Side-chain replacements in a minibinder against a YCII-related protein

The starting design is an 85-residue minibinder that lays its strands against a largely strand-built surface of the target, a YCII-related domain-containing protein from Aspergillaceae.

Target: MAIGTAATHRFLAVIPDKIGVLGKRMEVRGEHKNGVKLLIESGVISLGGPTLVSHPLVGEEPQINGSVLLLNADTQEEILEIVRQDIYTTSGVWDLQNIRILPLGF

Starting design: MITPEEAMEENAEELSKIKSVKILSKRKYNYGNYKGAMYVLKAYDKETGYEYEYQFFKDADDNLIILTFIIDEDGEHYLISFEER

Structure prediction before any mutation:
Amino acid sequence: MAIGTAATHRFLAVIPDKIGVLGKRMEVRGEHKNGVKLLIESGVISLGGPTLVSHPLVGEEPQINGSVLLLNADTQEEILEIVRQDIYTTSGVWDLQNIRILPLGF
Amino acid sequence: MITPEEAMEENAEELSKIKSVKILSKRKYNYGNYKGAMYVLKAYDKETGYEYEYQFFKDADDNLIILTFIIDEDGEHYLISFEER
């Protein structure tokens, strides 16, 4: 199995949040960011961040509705395993039934 | 069919027409295992107060993908637009 810097493919994962979970998301955000940082350091994740409903209006708080990740792996199954282990999944934030995984050509 | 580099340059040209916007950088990320590349354009808009990052690349089916992020003061990326061609 090759993931991270030894991986042969790149993927974009877009993961919606479940409805009504923003409070839980913020509660566990620190733990999530620590996990993502380790995966960035190992080369498994190239970029991670929240997704927004729309561009914030002046003075408006961003309205987070999910996450986006750029990942390096050999297969889509490896991407699914990575996201299933994330605190956002185990704490009930991410709606993995509606995950979108797009293989990339670079 | 427009390439990721051509799409980045068109976006930069349009942004350069906006008085409040300053182009910060253009970068190419080339990975030796693939022939394709990701192109990254960064800009700042003093009217909105946000830094923007645009990423241009092809998916595995040769479709052009354009991601638009805003960057907060802590450097966190927030995806605001996902365009597929």

The binder's Leu79 makes backbone hydrogen bonds with the target's Pro50 and Leu52, while its Lys58 and Ala60 pair with the target's Gly105 and Pro103. Aromatic side chains gather around the target's Phe106 and His55, and the binder's Glu76 forms salt bridges with the target's Arg29 and Lys33.

Nothing here is measured in a lab: the structures are computed, and every outcome is a model's judgment of the interface. The running best begins as the starting design, and each replacement is in the binder.

1. With phenylalanine in place of Lys58 and leucine in place of Phe69, the predicted verdict is a large loss. Lys58 pairs with the target's Gly105, and Phe69 rests on its Leu47. The mutant cannot be placed reliably, so neither replacement can be singled out.

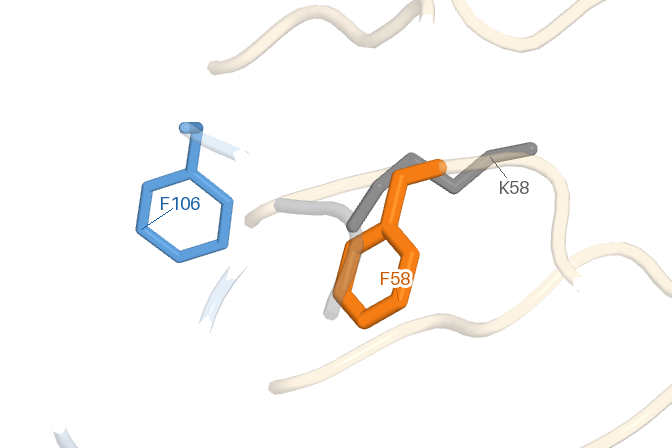
Phenylalanine in place of Lys58 near the target's Phe106, with the old side chain gray, the new one orange and target residues blue. Dashes in these pictures mark polar contacts in a single prediction; the text follows the consensus of the predictions, so the two can differ.

2. Next to the running best, the mutant with leucine in place of Tyr52 and glutamate in place of Leu79 is predicted to bind far worse. Its position is uncertain. Leucine cannot keep Tyr52's hydrogen bond to the target's His55, and glutamate may bury a charge where Leu79 meets the target's Thr51 and Val68.

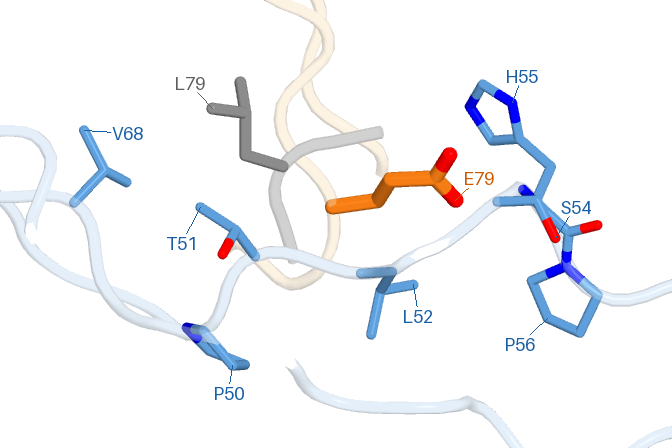
Glutamate in place of Leu79, with the target's Pro50, Thr51, Leu52 and Val68.

3. Histidine in place of Tyr34, glutamate in place of Tyr50 and arginine in place of Glu84 likely make a far looser binder, by prediction. His34 still touches the target's Phe106 but lacks the tyrosine's hydrogen bonds to Thr8 and His9. Glu50 lets go of the target's His55, and Arg84 nears its Arg100, where like charges may repel.

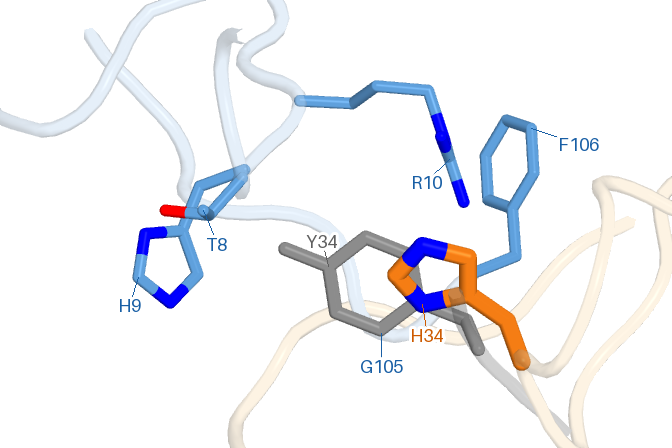
Histidine in place of Tyr34, with the target's Thr8, His9, Arg10 and Phe106.

4. Per the model, binding moves sharply downward with tyrosine in place of Phe57 and isoleucine in place of Leu79. No dependable arrangement emerges. An added hydroxyl may sit poorly against the target's greasy Leu104 and Phe106, or isoleucine, branching nearer the backbone, may crowd the strand pairing.

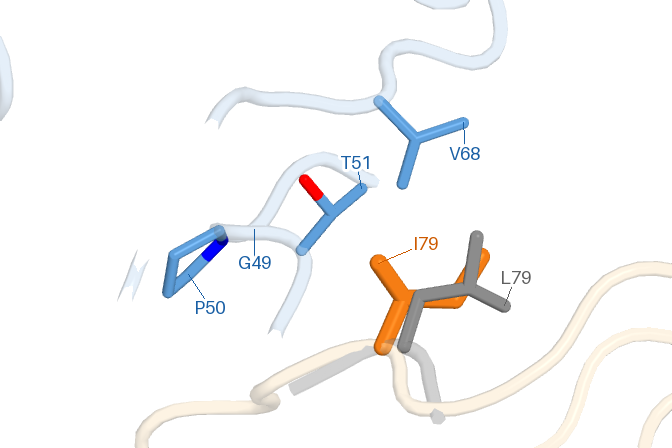
Isoleucine in place of Leu79, with the target's Pro50, Thr51 and Val68.

5. Tryptophan in place of Tyr31, leucine in place of Tyr52 and isoleucine in place of Leu79 hurt predicted binding greatly. Tyr31 lies against the target's Arg10 and Phe106, so separate patches change at once, and the model finds no convincing fit.

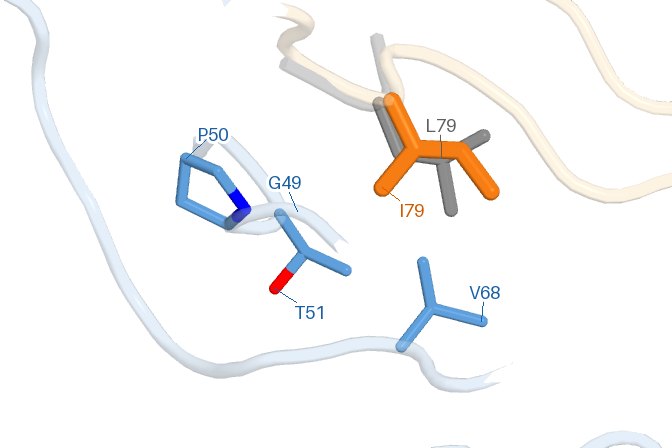
Isoleucine in place of Leu79, beside the target's Gly49, Pro50, Thr51 and Val68.

6. With histidine in place of Tyr52 and isoleucine in place of Tyr78, the binder is expected to lose affinity. Ile78 keeps the packing on the target's Pro50 and Leu52. However, both His52 and the binder's Tyr50 leave the target's His55, and Glu76 loses its salt bridge to Lys33, which together may explain the drop.

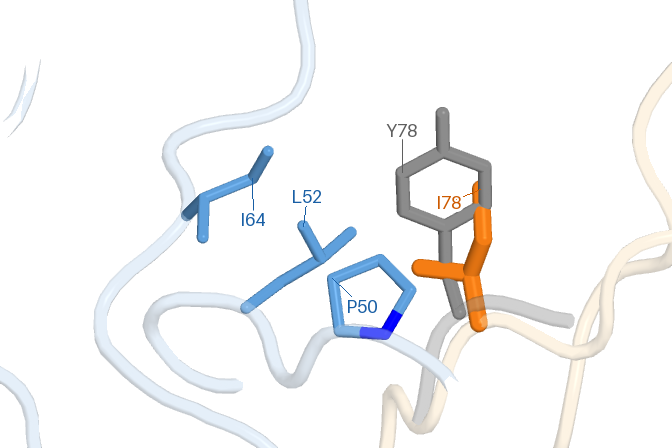
Isoleucine in place of Tyr78, with the target's Pro50, Leu52 and Ile64.

7. For phenylalanine in place of both Tyr31 and Tyr78, the computed verdict is a large loss. Each ring sheds only a hydroxyl and keeps its target partners, Arg10 and Phe106 for the first and Pro50 and Leu52 for the second. The contacts leave this result unexplained.

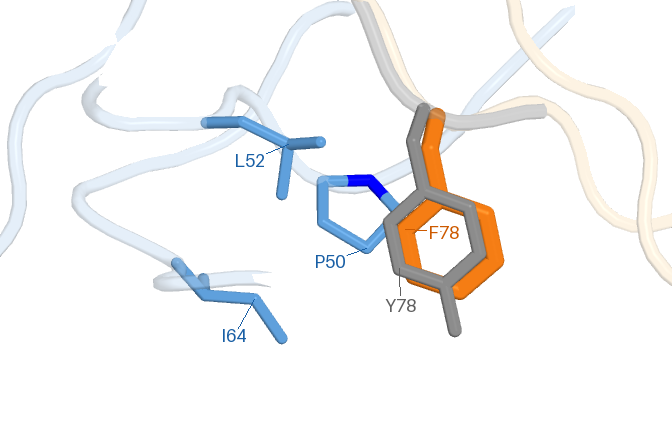
Phenylalanine in place of Tyr78, with the target's Pro50, Leu52 and Ile64.

8. Next to the running best, the mutant with leucine in place of Asp59 and valine in place of Ala60 binds far worse in the model. Asp59 touches the target's Leu102, and Ala60 pairs with its Pro103. The mutant's placement is unresolved; perhaps this strand end and loop cannot accommodate bulkier side chains.

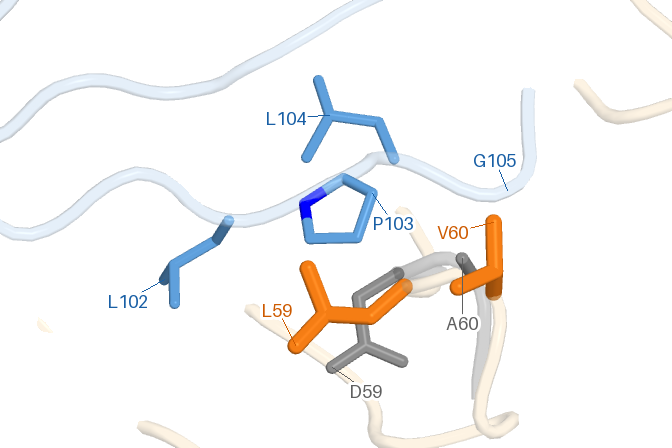
Leucine in place of Asp59 and valine in place of Ala60, along the target's Leu102 to Gly105.

9. Phenylalanine in place of both Tyr34 and Tyr52 is predicted to make a looser binder. Phe34 packs against the target's Thr8, Gly105 and Phe106, without the former hydrogen bonds. Phe52 and the binder's Tyr50 both lose the target's His55, echoing mutant 6 and suggesting that Tyr52's hydroxyl helps organize this patch.

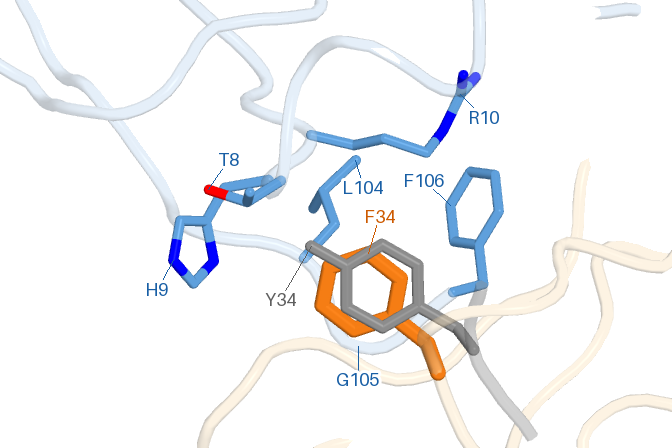
Phenylalanine in place of Tyr34, with the target's Thr8, His9, Gly105 and Phe106.

10. Per the model, binding falls steeply with lysine in place of Tyr34, phenylalanine in place of Lys58 and valine in place of Asp59. All three alter contacts with the target's tail, from Leu102 to Phe106. With no trustworthy complex, the cause stays open.

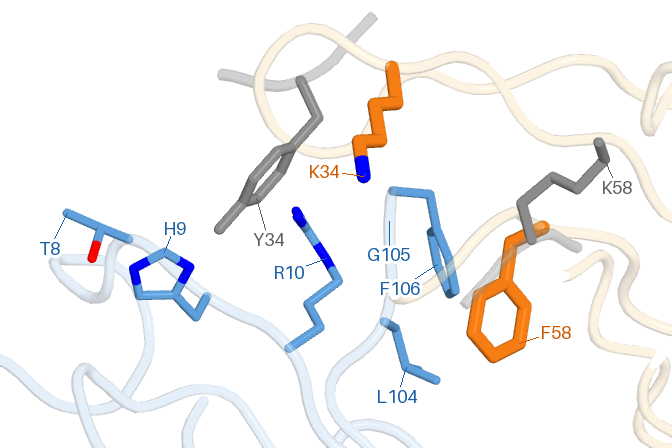
Lysine in place of Tyr34 and phenylalanine in place of Lys58, laid onto the earlier design's pose near the target's His9, Gly105 and Phe106.

11. Lysine in place of Tyr34 and tryptophan in place of Tyr78 help predicted binding. Lys34 keeps only the contact with the target's Phe106, so the old hydrogen bonds appear dispensable here. Trp78 holds the target's Pro50 and Leu52 and reaches on to Pro62 and Ile64. The broader ring plausibly covers more hydrophobic surface, though its effect is not isolated. Both replacements enter the running best.

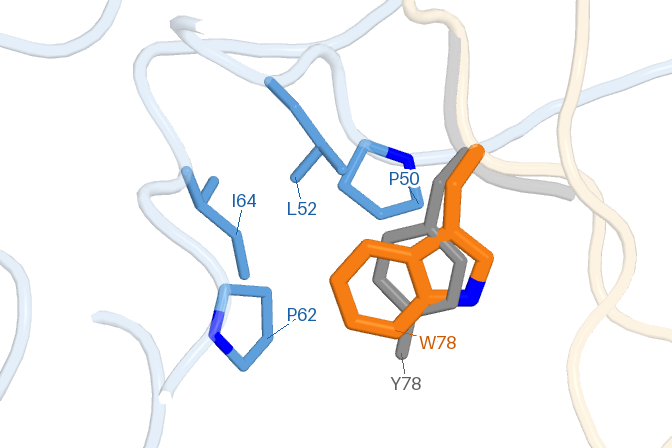
Tryptophan in place of Tyr78, with the target's Pro50, Leu52, Pro62 and Ile64.

12. With glutamate in place of Gln55, histidine in place of Phe57 and aspartate in place of Leu79, the binder is expected to lose much affinity. Gln55 only grazes the target's Leu47, but the other two make hydrophobic contacts that polar groups probably suit poorly. The mutant finds no reliable seat.

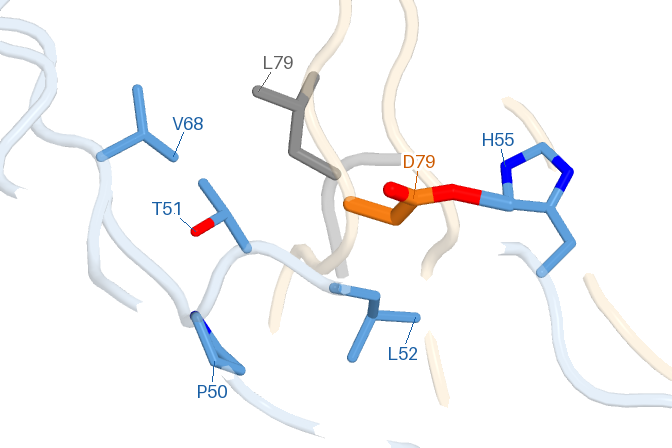
Aspartate in place of Leu79, with the target's Pro50, Thr51, Leu52 and Val68.

13. For arginine in place of Lys58 and tryptophan in place of Leu79, the predicted verdict is a large loss. The model cannot settle on a complex. Arginine preserves the charge, whereas tryptophan may overfill the space by the target's Thr51 and Val68.

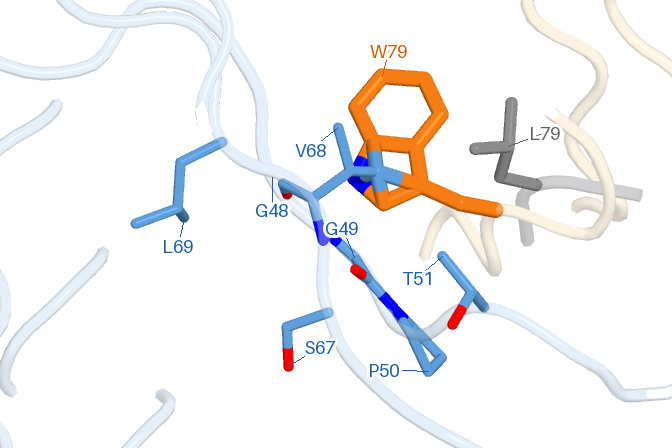
Tryptophan in place of Leu79, with the target's Pro50, Thr51, Val68 and Leu69.

14. Next to the running best, the mutant with valine in place of Lys58 and tryptophan in place of Phe82 is predicted to bind far worse. Val58 keeps the backbone bond to the target's Gly105, and Trp82 adds Leu102 to its target partners Leu12, Val14 and Arg100. The binder's Thr48 loses the target's His55, but the contacts hardly explain so large a fall.

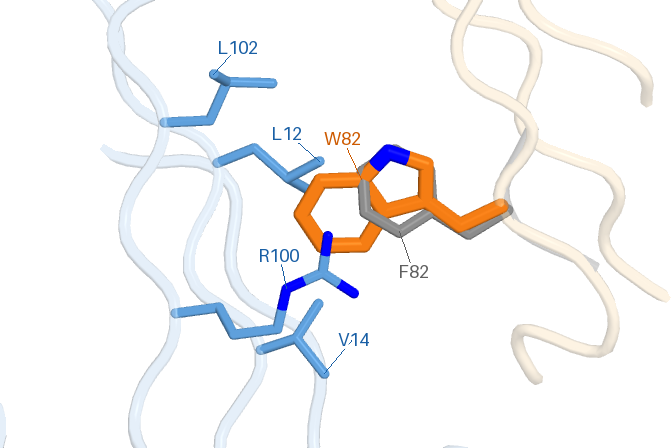
Tryptophan in place of Phe82, with the target's Leu12, Val14, Arg100 and Leu102.

15. Tryptophan in place of Tyr31 and phenylalanine in place of Leu79 make a far looser binder in the model, with no credible docking. Either larger side chain could crowd its target site, by Arg10 and Phe106 or by Thr51 and Val68.

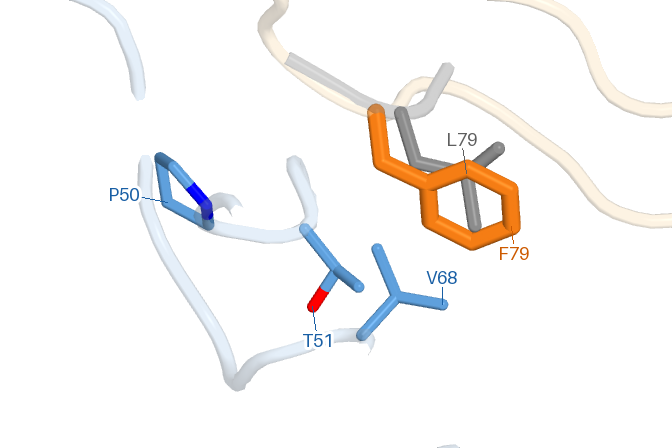
Phenylalanine in place of Leu79, with the target's Pro50, Thr51 and Val68.

16. Per the model, binding moves downward with tyrosine in place of Trp78 and histidine in place of Phe82. Tyr78 falls short of the target's Pro62, and His82 gives up Val14 and Arg100 and only brushes Leu12. The binder's Thr48 also leaves the target's His55. Thinner hydrophobic packing is a plausible cause.

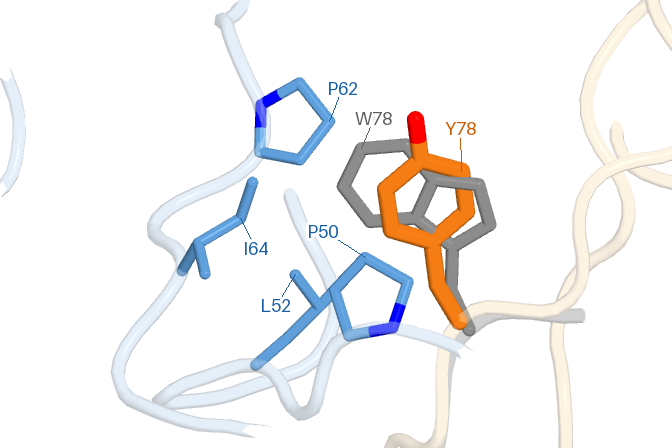
Tyrosine in place of Trp78, with the target's Pro50, Leu52, Pro62 and Ile64.

17. Lysine in place of Asn30, threonine in place of Lys58 and methionine in place of Phe82 help predicted binding. Position 30 stays clear of the target, Thr58 keeps the backbone bond to its Gly105, and Met82 retains only its Leu12. Threonine generally suits strands and methionine is flexible, but the contacts do not account for the gain. All three are carried forward.

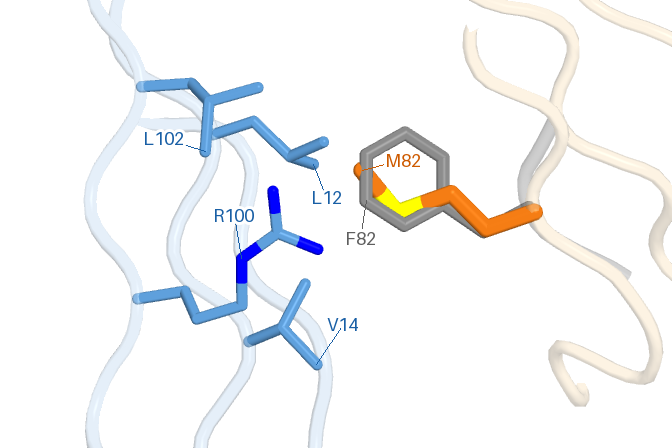
Methionine in place of Phe82, with the target's Leu12, Val14, Arg100 and Leu102.

Mutant 17 is the best design overall, with a confidently modelled interface and far better predicted binding than the start. It carries Lys30, Lys34, Thr58, Trp78 and Met82, and its Glu84 now forms a salt bridge with the target's Arg100.

Final design: MITPEEAMEENAEELSKIKSVKILSKRKYKYGNKKGAMYVLKAYDKETGYEYEYQFFTDADDNLIILTFIIDEDGEHWLISMEER

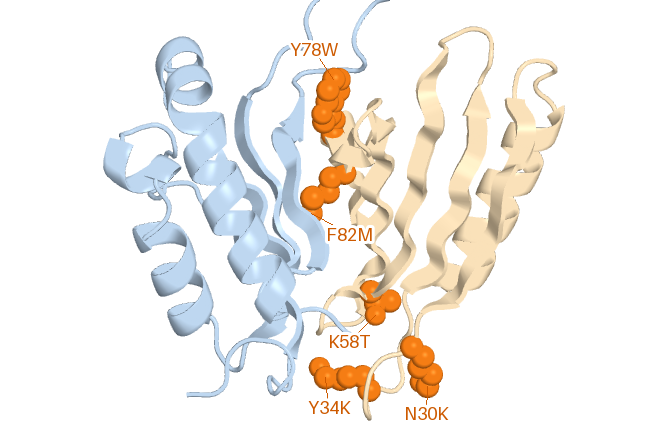
The whole final complex, with the target pale blue, the binder pale orange and side chains that differ from the start as orange spheres.

Because replacements always come in groups, what this target wants is an inference. The predictions favor backbone pairing through binder positions 58, 60 and 79, with leucine at 79: every mutant that changes it, whether to a charged, aromatic or isomeric side chain, loses its reliable placement. They favor tryptophan at 78 over the target's Pro50, Leu52 and Pro62, tyrosines at 50 and 52 around its His55, and Tyr31 and Phe57 against its Phe106. Lysine at 34, threonine at 58 and a moderate hydrophobic side chain at 82 fit the best model, as do glutamates at 76 and 84 facing the target's positive residues. They argue against added bulk at 59 and 60, tryptophan at 31 or 82, polar groups at 57, and positive charge beside the target's Arg100.